Student: The target is a DUF357 domain-containing protein from Candidatus Aenigmatarchaeota archaeon, possibly a single domain of it: MLEEELEQEIDKWTQRIHVKRKTVVVLDQAQEHLLNNIDAYIADSKHFLEKKDMIRSFEALVWAWSWIEILEELGVLMSKTGTHAE

The starting design is an antibody Fv: VH: QVQLQQSGAELMKPGASVKISCKATGYTDSNYLMEWVKQRPGHGLEWIGEINTFLGIANYNEKFKGKATFTADTSSNTAYMQLSSLTSEDSAVYYCARTLYHNPDVMDYWGQGTSVTVSS VL: DIKMTQSPSSMYASLGERVTITCKASQDIQGFVSWFQQKPGKSPKTLIYRTNNLLDGVPSRFSGSGSGQDYSLTISSLEYEDMGIYYCLQTFQEPYTFGSGTKLEIK

Predicted complex (target, then binder):
């Protein structure tokens, strides 16, 4: 029950973060390394999912999403205006 | 130095399917997008779609949905495109090109191309 | 779909001449344009991304400019090795779309 619910959430957020991550770019290329940190969280999520650690897999996606939104609010990242999350 | 090595030329009959491979060699990030591009003589370049080779998530140009299917094998750093129900309109040179996931507006490396010829 | 209208479709130019190739998008693409060179019998090679950023190894005689719907690629002094077909690509909105190409021939 909880494990199945977490697997469904991990799948949903993996699709959503793929779309969102694709739409964002850095405004200042000197800050490109911040995208590497976000990508590390996405990789951690896959790593934990493969080991059946659903809680840490989901937690990593929440961190990746939160970093994207925080950096976008701060003006470090921008989203392409013609591309929408699906 | 990253290089994209595509599989060899294919001569196919109408109605068949073909699977083209694109292997990344040299140092490469495991999280990148593989773009697929079609080139017919006199028709320029068309974007077929892309696959996130790490997550296995594909996006297709609507024109190629049902025609093209992308897969990836992270253990071999190889992306694949399958073209189904081949017709003479599918005769073209097909390219793979890498786009870094953290810089998705840059196709920094291109494969050498795979020629597909469909006999009419 | 965003249409990329590339011009001219072909041109002749002399060595040392300044060459400009243009792409007009059917809508504002916010500078998400790349430029490619394809030499005869070869795969495309990326020259420029995001309007004006040269890839490593691309000669400094290549430059890009533009904004909104209007973008251009300039070769400041044409060299023999610059012969080929040039394409623009918009990556603002899926599906990504190429211009029709500009064949550059050297007289």

How does it sit on the target?

Tutor: The prediction cannot place it reliably. All structures and binding changes here are computed, not observed. Numbering is sequential along each chain; antibody residues are marked heavy or light, and the rest are the target's.

Student: What does heavy F54L, in CDR-H2, do?

Tutor: Heavy F54 has no dependable contacts to compare. The replacement is predicted to improve binding, giving the best design so far. Heavy L54 rests against the helical residues I42, A43 and K46, with a backbone hydrogen bond to K46. Leucine probably fits this surface better than a rigid ring.

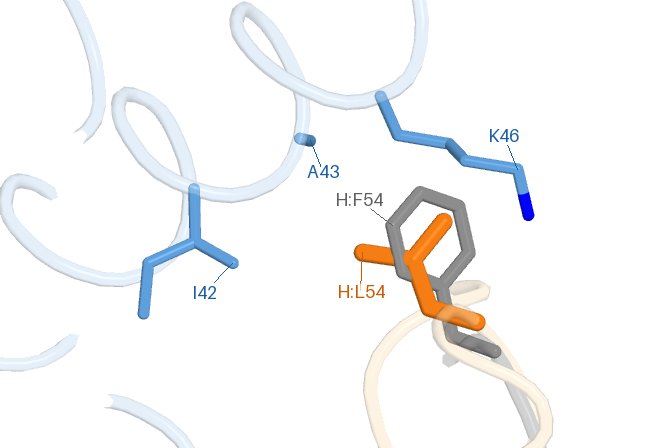
Heavy F54L beside target I42, A43 and K46, with the old side chain gray, the new one orange and target residues blue. Here and below, any dashes link polar atoms that lie close in one sampled model; some don't hold up in repeat predictions, and the text doesn't count them.

Student: And heavy L33F+L54F?

Tutor: Heavy L33, in CDR-H1, grazes H18 and K22, while heavy L54 holds the patch around I42. Predicted affinity is far lower, so both leucines stay. The pose becomes uncertain again, plausibly because phenylalanine returns to heavy position 54, though heavy L33F may contribute.

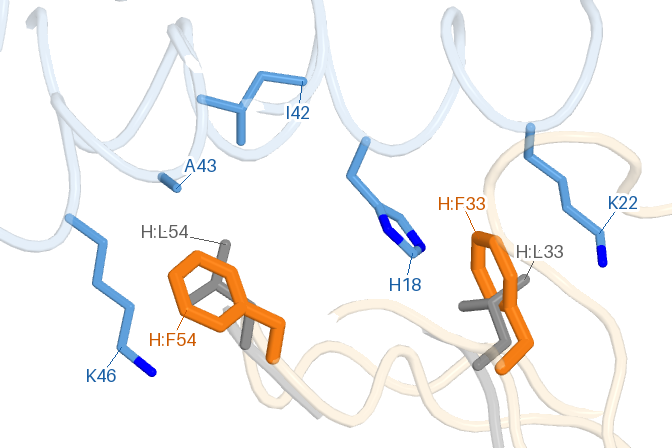
Heavy L33F+L54F with target H18, K22, I42, A43 and K46.

Student: What about light Y49Q+E94Y?

Tutor: Light Y49, in the framework, hydrogen-bonds to Q29, and light E94, in CDR-L3, forms a salt bridge with K22. The variant comes out far behind in the prediction and is dropped. No reliable pose emerges. Losing the charge pair could matter, but the two replacements cannot be separated.

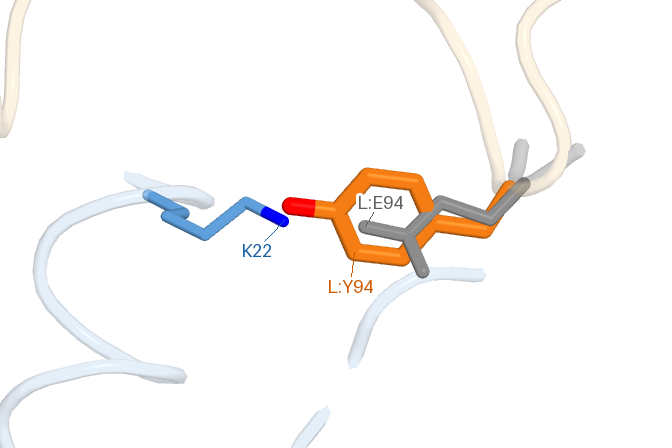
Light E94Y near target K22, with the variant laid onto the earlier design's pose.

Student: How does light F32A fare?

Tutor: This CDR-L1 ring lies against V25 and K80. The variant is predicted to bind much more weakly, so phenylalanine stays. With alanine the antibody has no trustworthy placement, suggesting that a methyl group cannot replace the ring's broad nonpolar contact.

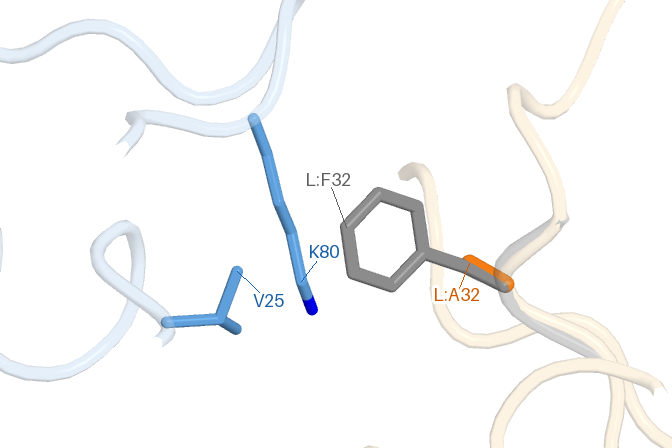
Light F32A near target V25 and K80, overlaid on the earlier design's pose.

Student: And light F92L, in CDR-L3?

Tutor: Light F92 touches T81. Predicted affinity is higher with leucine, which is carried forward. Light L92 leans on K80 instead, and the smaller side chain may sit more comfortably along that lysine's hydrocarbon stem.

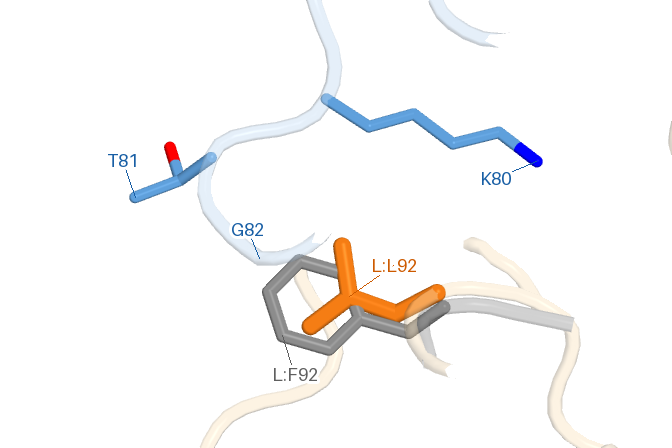
Light F92L with target K80, T81 and G82.

Student: What happens with heavy L33Y+N52D?

Tutor: Heavy L33 now contacts K22, and heavy N52, in CDR-H2, touches and hydrogen-bonds to H18. The pair scores above the best design so far and takes its place. Both new residues keep those contacts. Elsewhere, heavy E35 gains a salt bridge to K22 as light E94 loses one, heavy D105 pairs with K80, and heavy L55 reaches H18. The benefit may come from this wider settling, without either replacement earning sole credit.

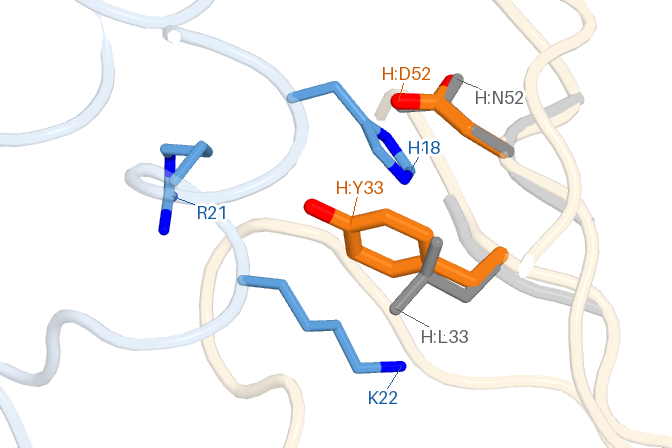
Heavy L33Y+N52D with target H18, R21 and K22.

Student: What of heavy L55F + light Y49H?

Tutor: Heavy L55 lies against T14, H18 and I42; light Y49 contacts and hydrogen-bonds to Q29. Predicted affinity is essentially unchanged, and neither replacement is kept. Heavy F55 meets T14, I17 and I42, while light H49 only brushes Q29. Heavy H102 gains L35, but heavy I57 loses T14 and Q15, and heavy D105 its salt bridge. Gains and losses may cancel.

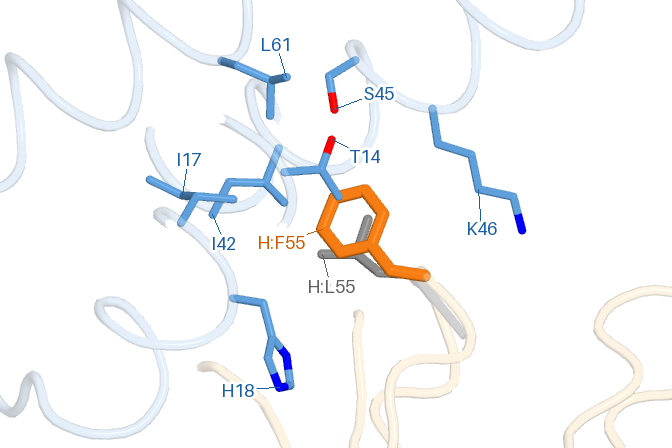
Heavy L55F among target residues including T14, I17, H18 and I42.

Student: And heavy Y101W+H102F, in CDR-H3?

Tutor: Heavy Y101 contacts R21 and D39, with a backbone hydrogen bond to R21, and heavy H102 hydrogen-bonds to N36. The pair is predicted to impair binding severely and is discarded. Heavy W101 keeps the backbone bond but moves to E32, L35 and N36, while heavy F102 meets V26, Q29 and E32. The larger rings seem to displace the loop, and new contacts need not be better ones.

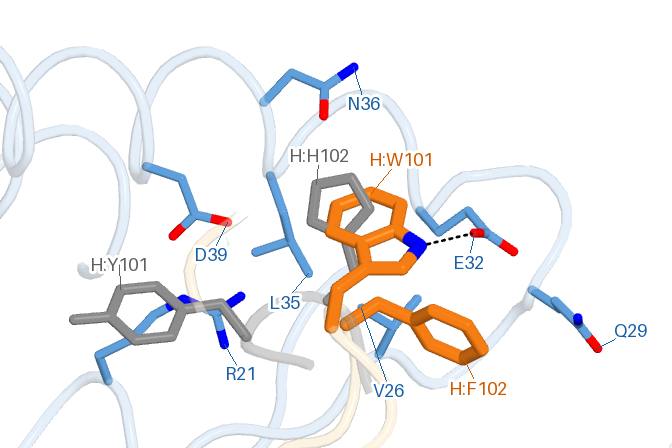
Heavy Y101W+H102F with target R21, V26, Q29, E32, L35, N36 and D39.

Student: How about heavy I57M+D105N?

Tutor: Heavy I57, in CDR-H2, covers T14, Q15 and H18; heavy D105, in CDR-H3, has the salt bridge to K80. This variant scores below the best design so far, which stands. Methionine touches the same residues, but asparagine offers K80 only a hydrogen bond, and heavy H102 loses its bond to N36. The missing charge is a plausible cause, though not an isolated one.

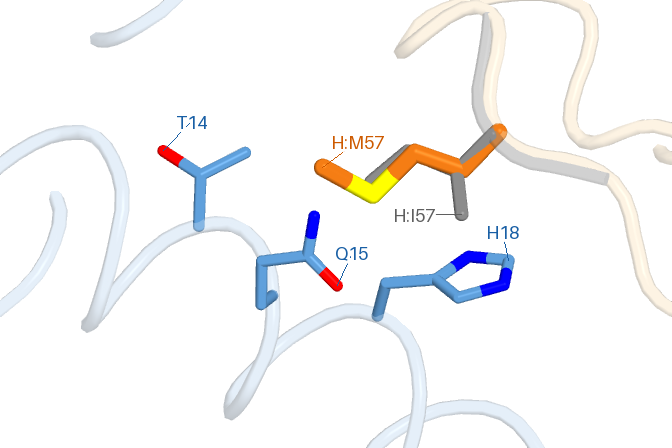
Heavy I57M with target T14, Q15 and H18.

Student: What does heavy P104Q change?

Tutor: This CDR-H3 proline sits against K22. The variant comes out about level in the prediction, so proline remains. Glutamine still touches K22, while the heavy E35 salt bridge disappears, as do contacts from heavy L55 to H18 and heavy Y101 to R21. The contacts don't explain why this costs so little.

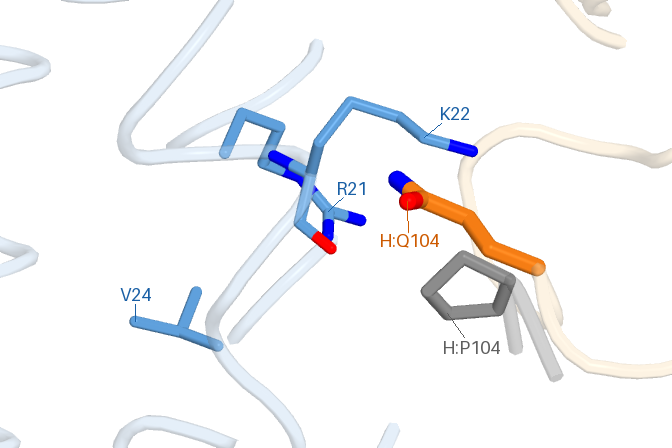
Heavy P104Q with target R21, K22 and V24.

Student: And heavy I57Q + light T91D?

Tutor: Heavy I57 spans T14, Q15 and H18, and light T91, in CDR-L3, makes a backbone hydrogen bond to K80. Predicted affinity is much lower, and both are set aside. Light D91 keeps that bond and adds a salt bridge to K80, but heavy Q57 retains only H18. Heavy D52 also loses its packing against H18, and heavy H102 its bond to N36. Perhaps the lost packing, or stripping water from the aspartate, outweighs the new charge pair.

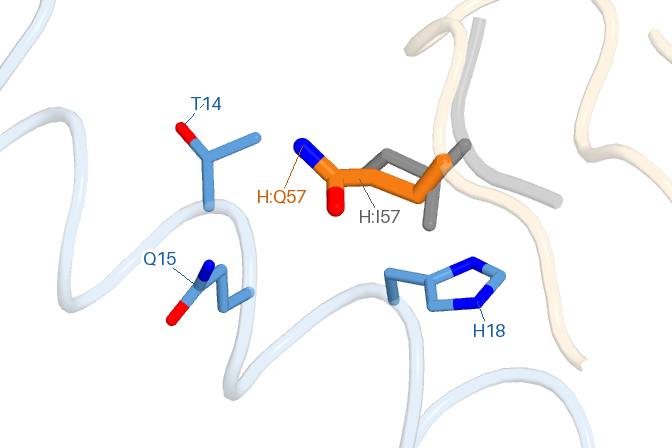
Heavy I57Q with target T14, Q15 and H18.

Student: What about heavy H102I+V106L?

Tutor: Within CDR-H3, heavy H102 hydrogen-bonds to N36, and heavy V106 has no persistent target contact. The variant is predicted to bind more tightly and becomes the best design so far. Heavy I102 nestles against E32 and L35, whose nonpolar atoms probably suit it. Heavy L106 likewise lacks a lasting contact, but could help by shaping the loop.

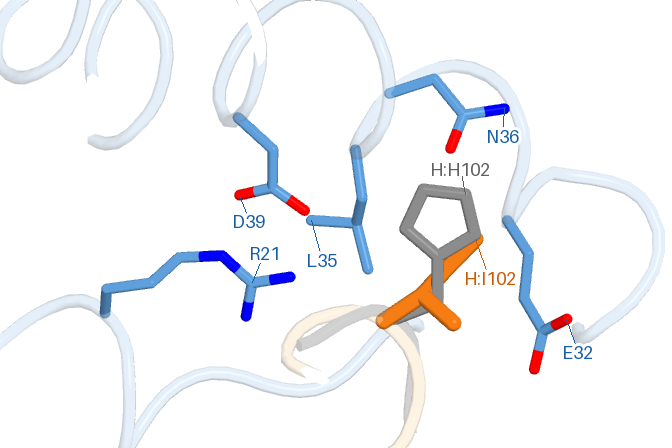
Heavy H102I with target R21, E32, L35, N36 and D39.

Student: What if heavy Y33L restores the original leucine?

Tutor: Heavy Y33 lies along K22. The reversal comes out behind in the prediction, so tyrosine stays. Leucine also touches K22, but heavy E35 loses its salt bridge there. This single replacement shows that tyrosine matters in the model, possibly by holding the lysine near that glutamate.

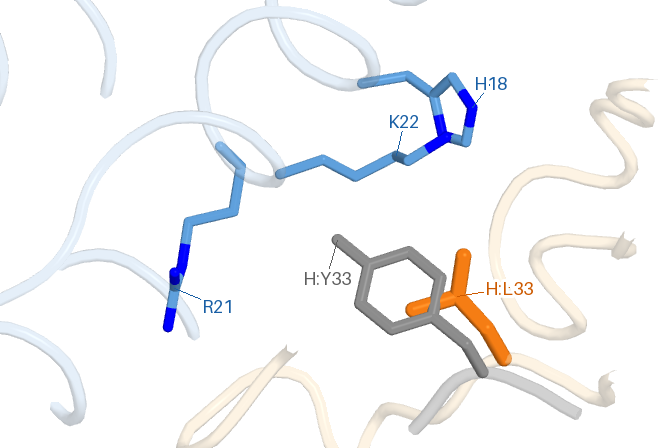
Heavy Y33L with target H18, R21 and K22.

Student: How does heavy I57T+N59Q do?

Tutor: Heavy I57 still covers T14, Q15 and H18, and nearby heavy N59 hydrogen-bonds to H18. Together the replacements are predicted to improve binding, and both are kept. Heavy T57 preserves the packing and adds backbone and side-chain hydrogen bonds to H18; heavy Q59 bonds to Q15 and touches V19. H18 gains heavy Y33 and E50 as partners, while losing heavy L55 and its bond to heavy D52. Heavy N31 also loses a bond to the D39 backbone. Threonine, branched like isoleucine but bearing a hydroxyl, may suit this partly polar patch, though glutamine could share the credit.

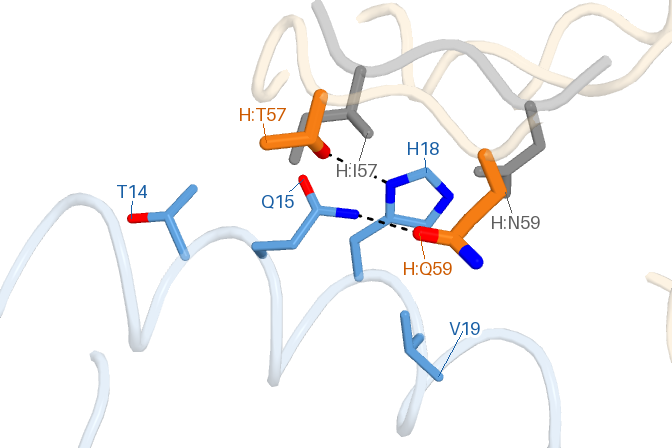
Heavy I57T+N59Q with target T14, Q15, H18 and V19.

Student: And heavy L55Y?

Tutor: Heavy L55 now touches T14 and I42. The variant scores far below the best design so far and is not kept. Tyrosine leaves T14 and contacts H18, I42 and K46, while heavy Y33 and E50 lose H18. Since phenylalanine is tolerated here in an earlier paired variant, the trouble may be the hydroxyl or the rearranged surroundings of H18, rather than ring size alone.

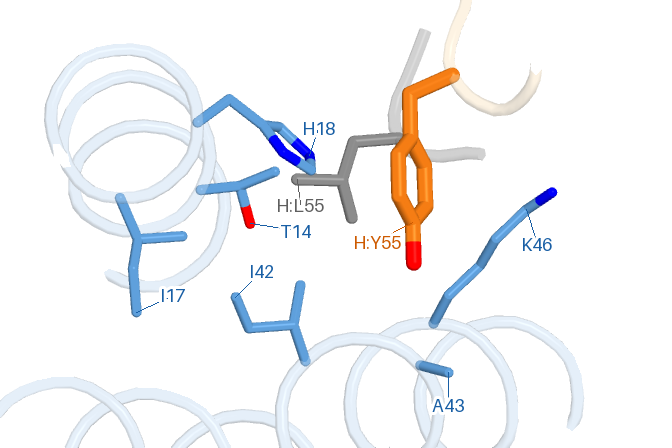
Heavy L55Y with target T14, I17, H18, I42, A43 and K46.

Student: Which design is best overall?

Tutor: The one carrying heavy L33Y+N52D+F54L+I57T+N59Q+H102I+V106L and light F92L. Its predicted affinity is far higher than the starting design's, and its interface is modelled with confidence.

Its sequence is: VH: QVQLQQSGAELMKPGASVKISCKATGYTDSNYYMEWVKQRPGHGLEWIGEIDTLLGTAQYNEKFKGKATFTADTSSNTAYMQLSSLTSEDSAVYYCARTLYINPDLMDYWGQGTSVTVSS VL: DIKMTQSPSSMYASLGERVTITCKASQDIQGFVSWFQQKPGKSPKTLIYRTNNLLDGVPSRFSGSGSGQDYSLTISSLEYEDMGIYYCLQTLQEPYTFGSGTKLEIK

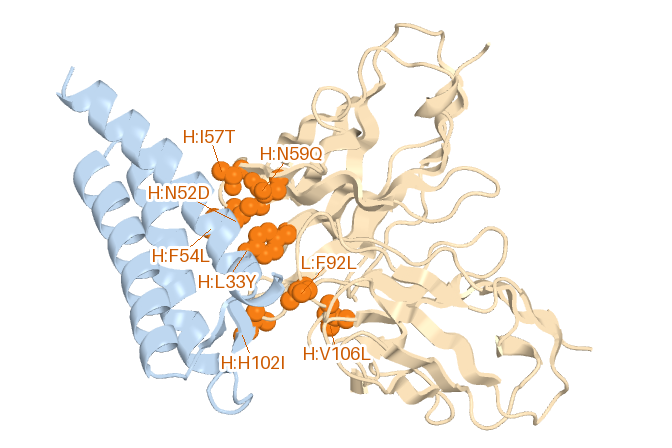
The whole final complex, with the target pale blue, the binder pale orange and side chains that differ from the start as orange spheres.

Student: So what does this target want from a binder?

Tutor: The predictions favor surrounding two target lysines with acidic and nonpolar side chains. K22 pairs with heavy E35, heavy E50 and light E94, whose salt bridge is back in the final design, and has heavy Y33 alongside. K80 pairs with heavy D105 and lies against light F32 and L92.

On the helices, they favor leucine at heavy 54 and 55 near I42, and threonine with glutamine at heavy 57 and 59 for packing and hydrogen bonds around Q15 and H18. In CDR-H3, they favor heavy Y101 against R21 and D39, with aliphatic heavy I102 by L35.

They argue against phenylalanine at heavy 54, tyrosine at heavy 55, and removing the rings at heavy 33 or light 32. Paired variants also caution, less directly, against enlarging heavy 101 and 102 together, neutralizing the lysines' acidic partners, or trading packing for an extra salt bridge.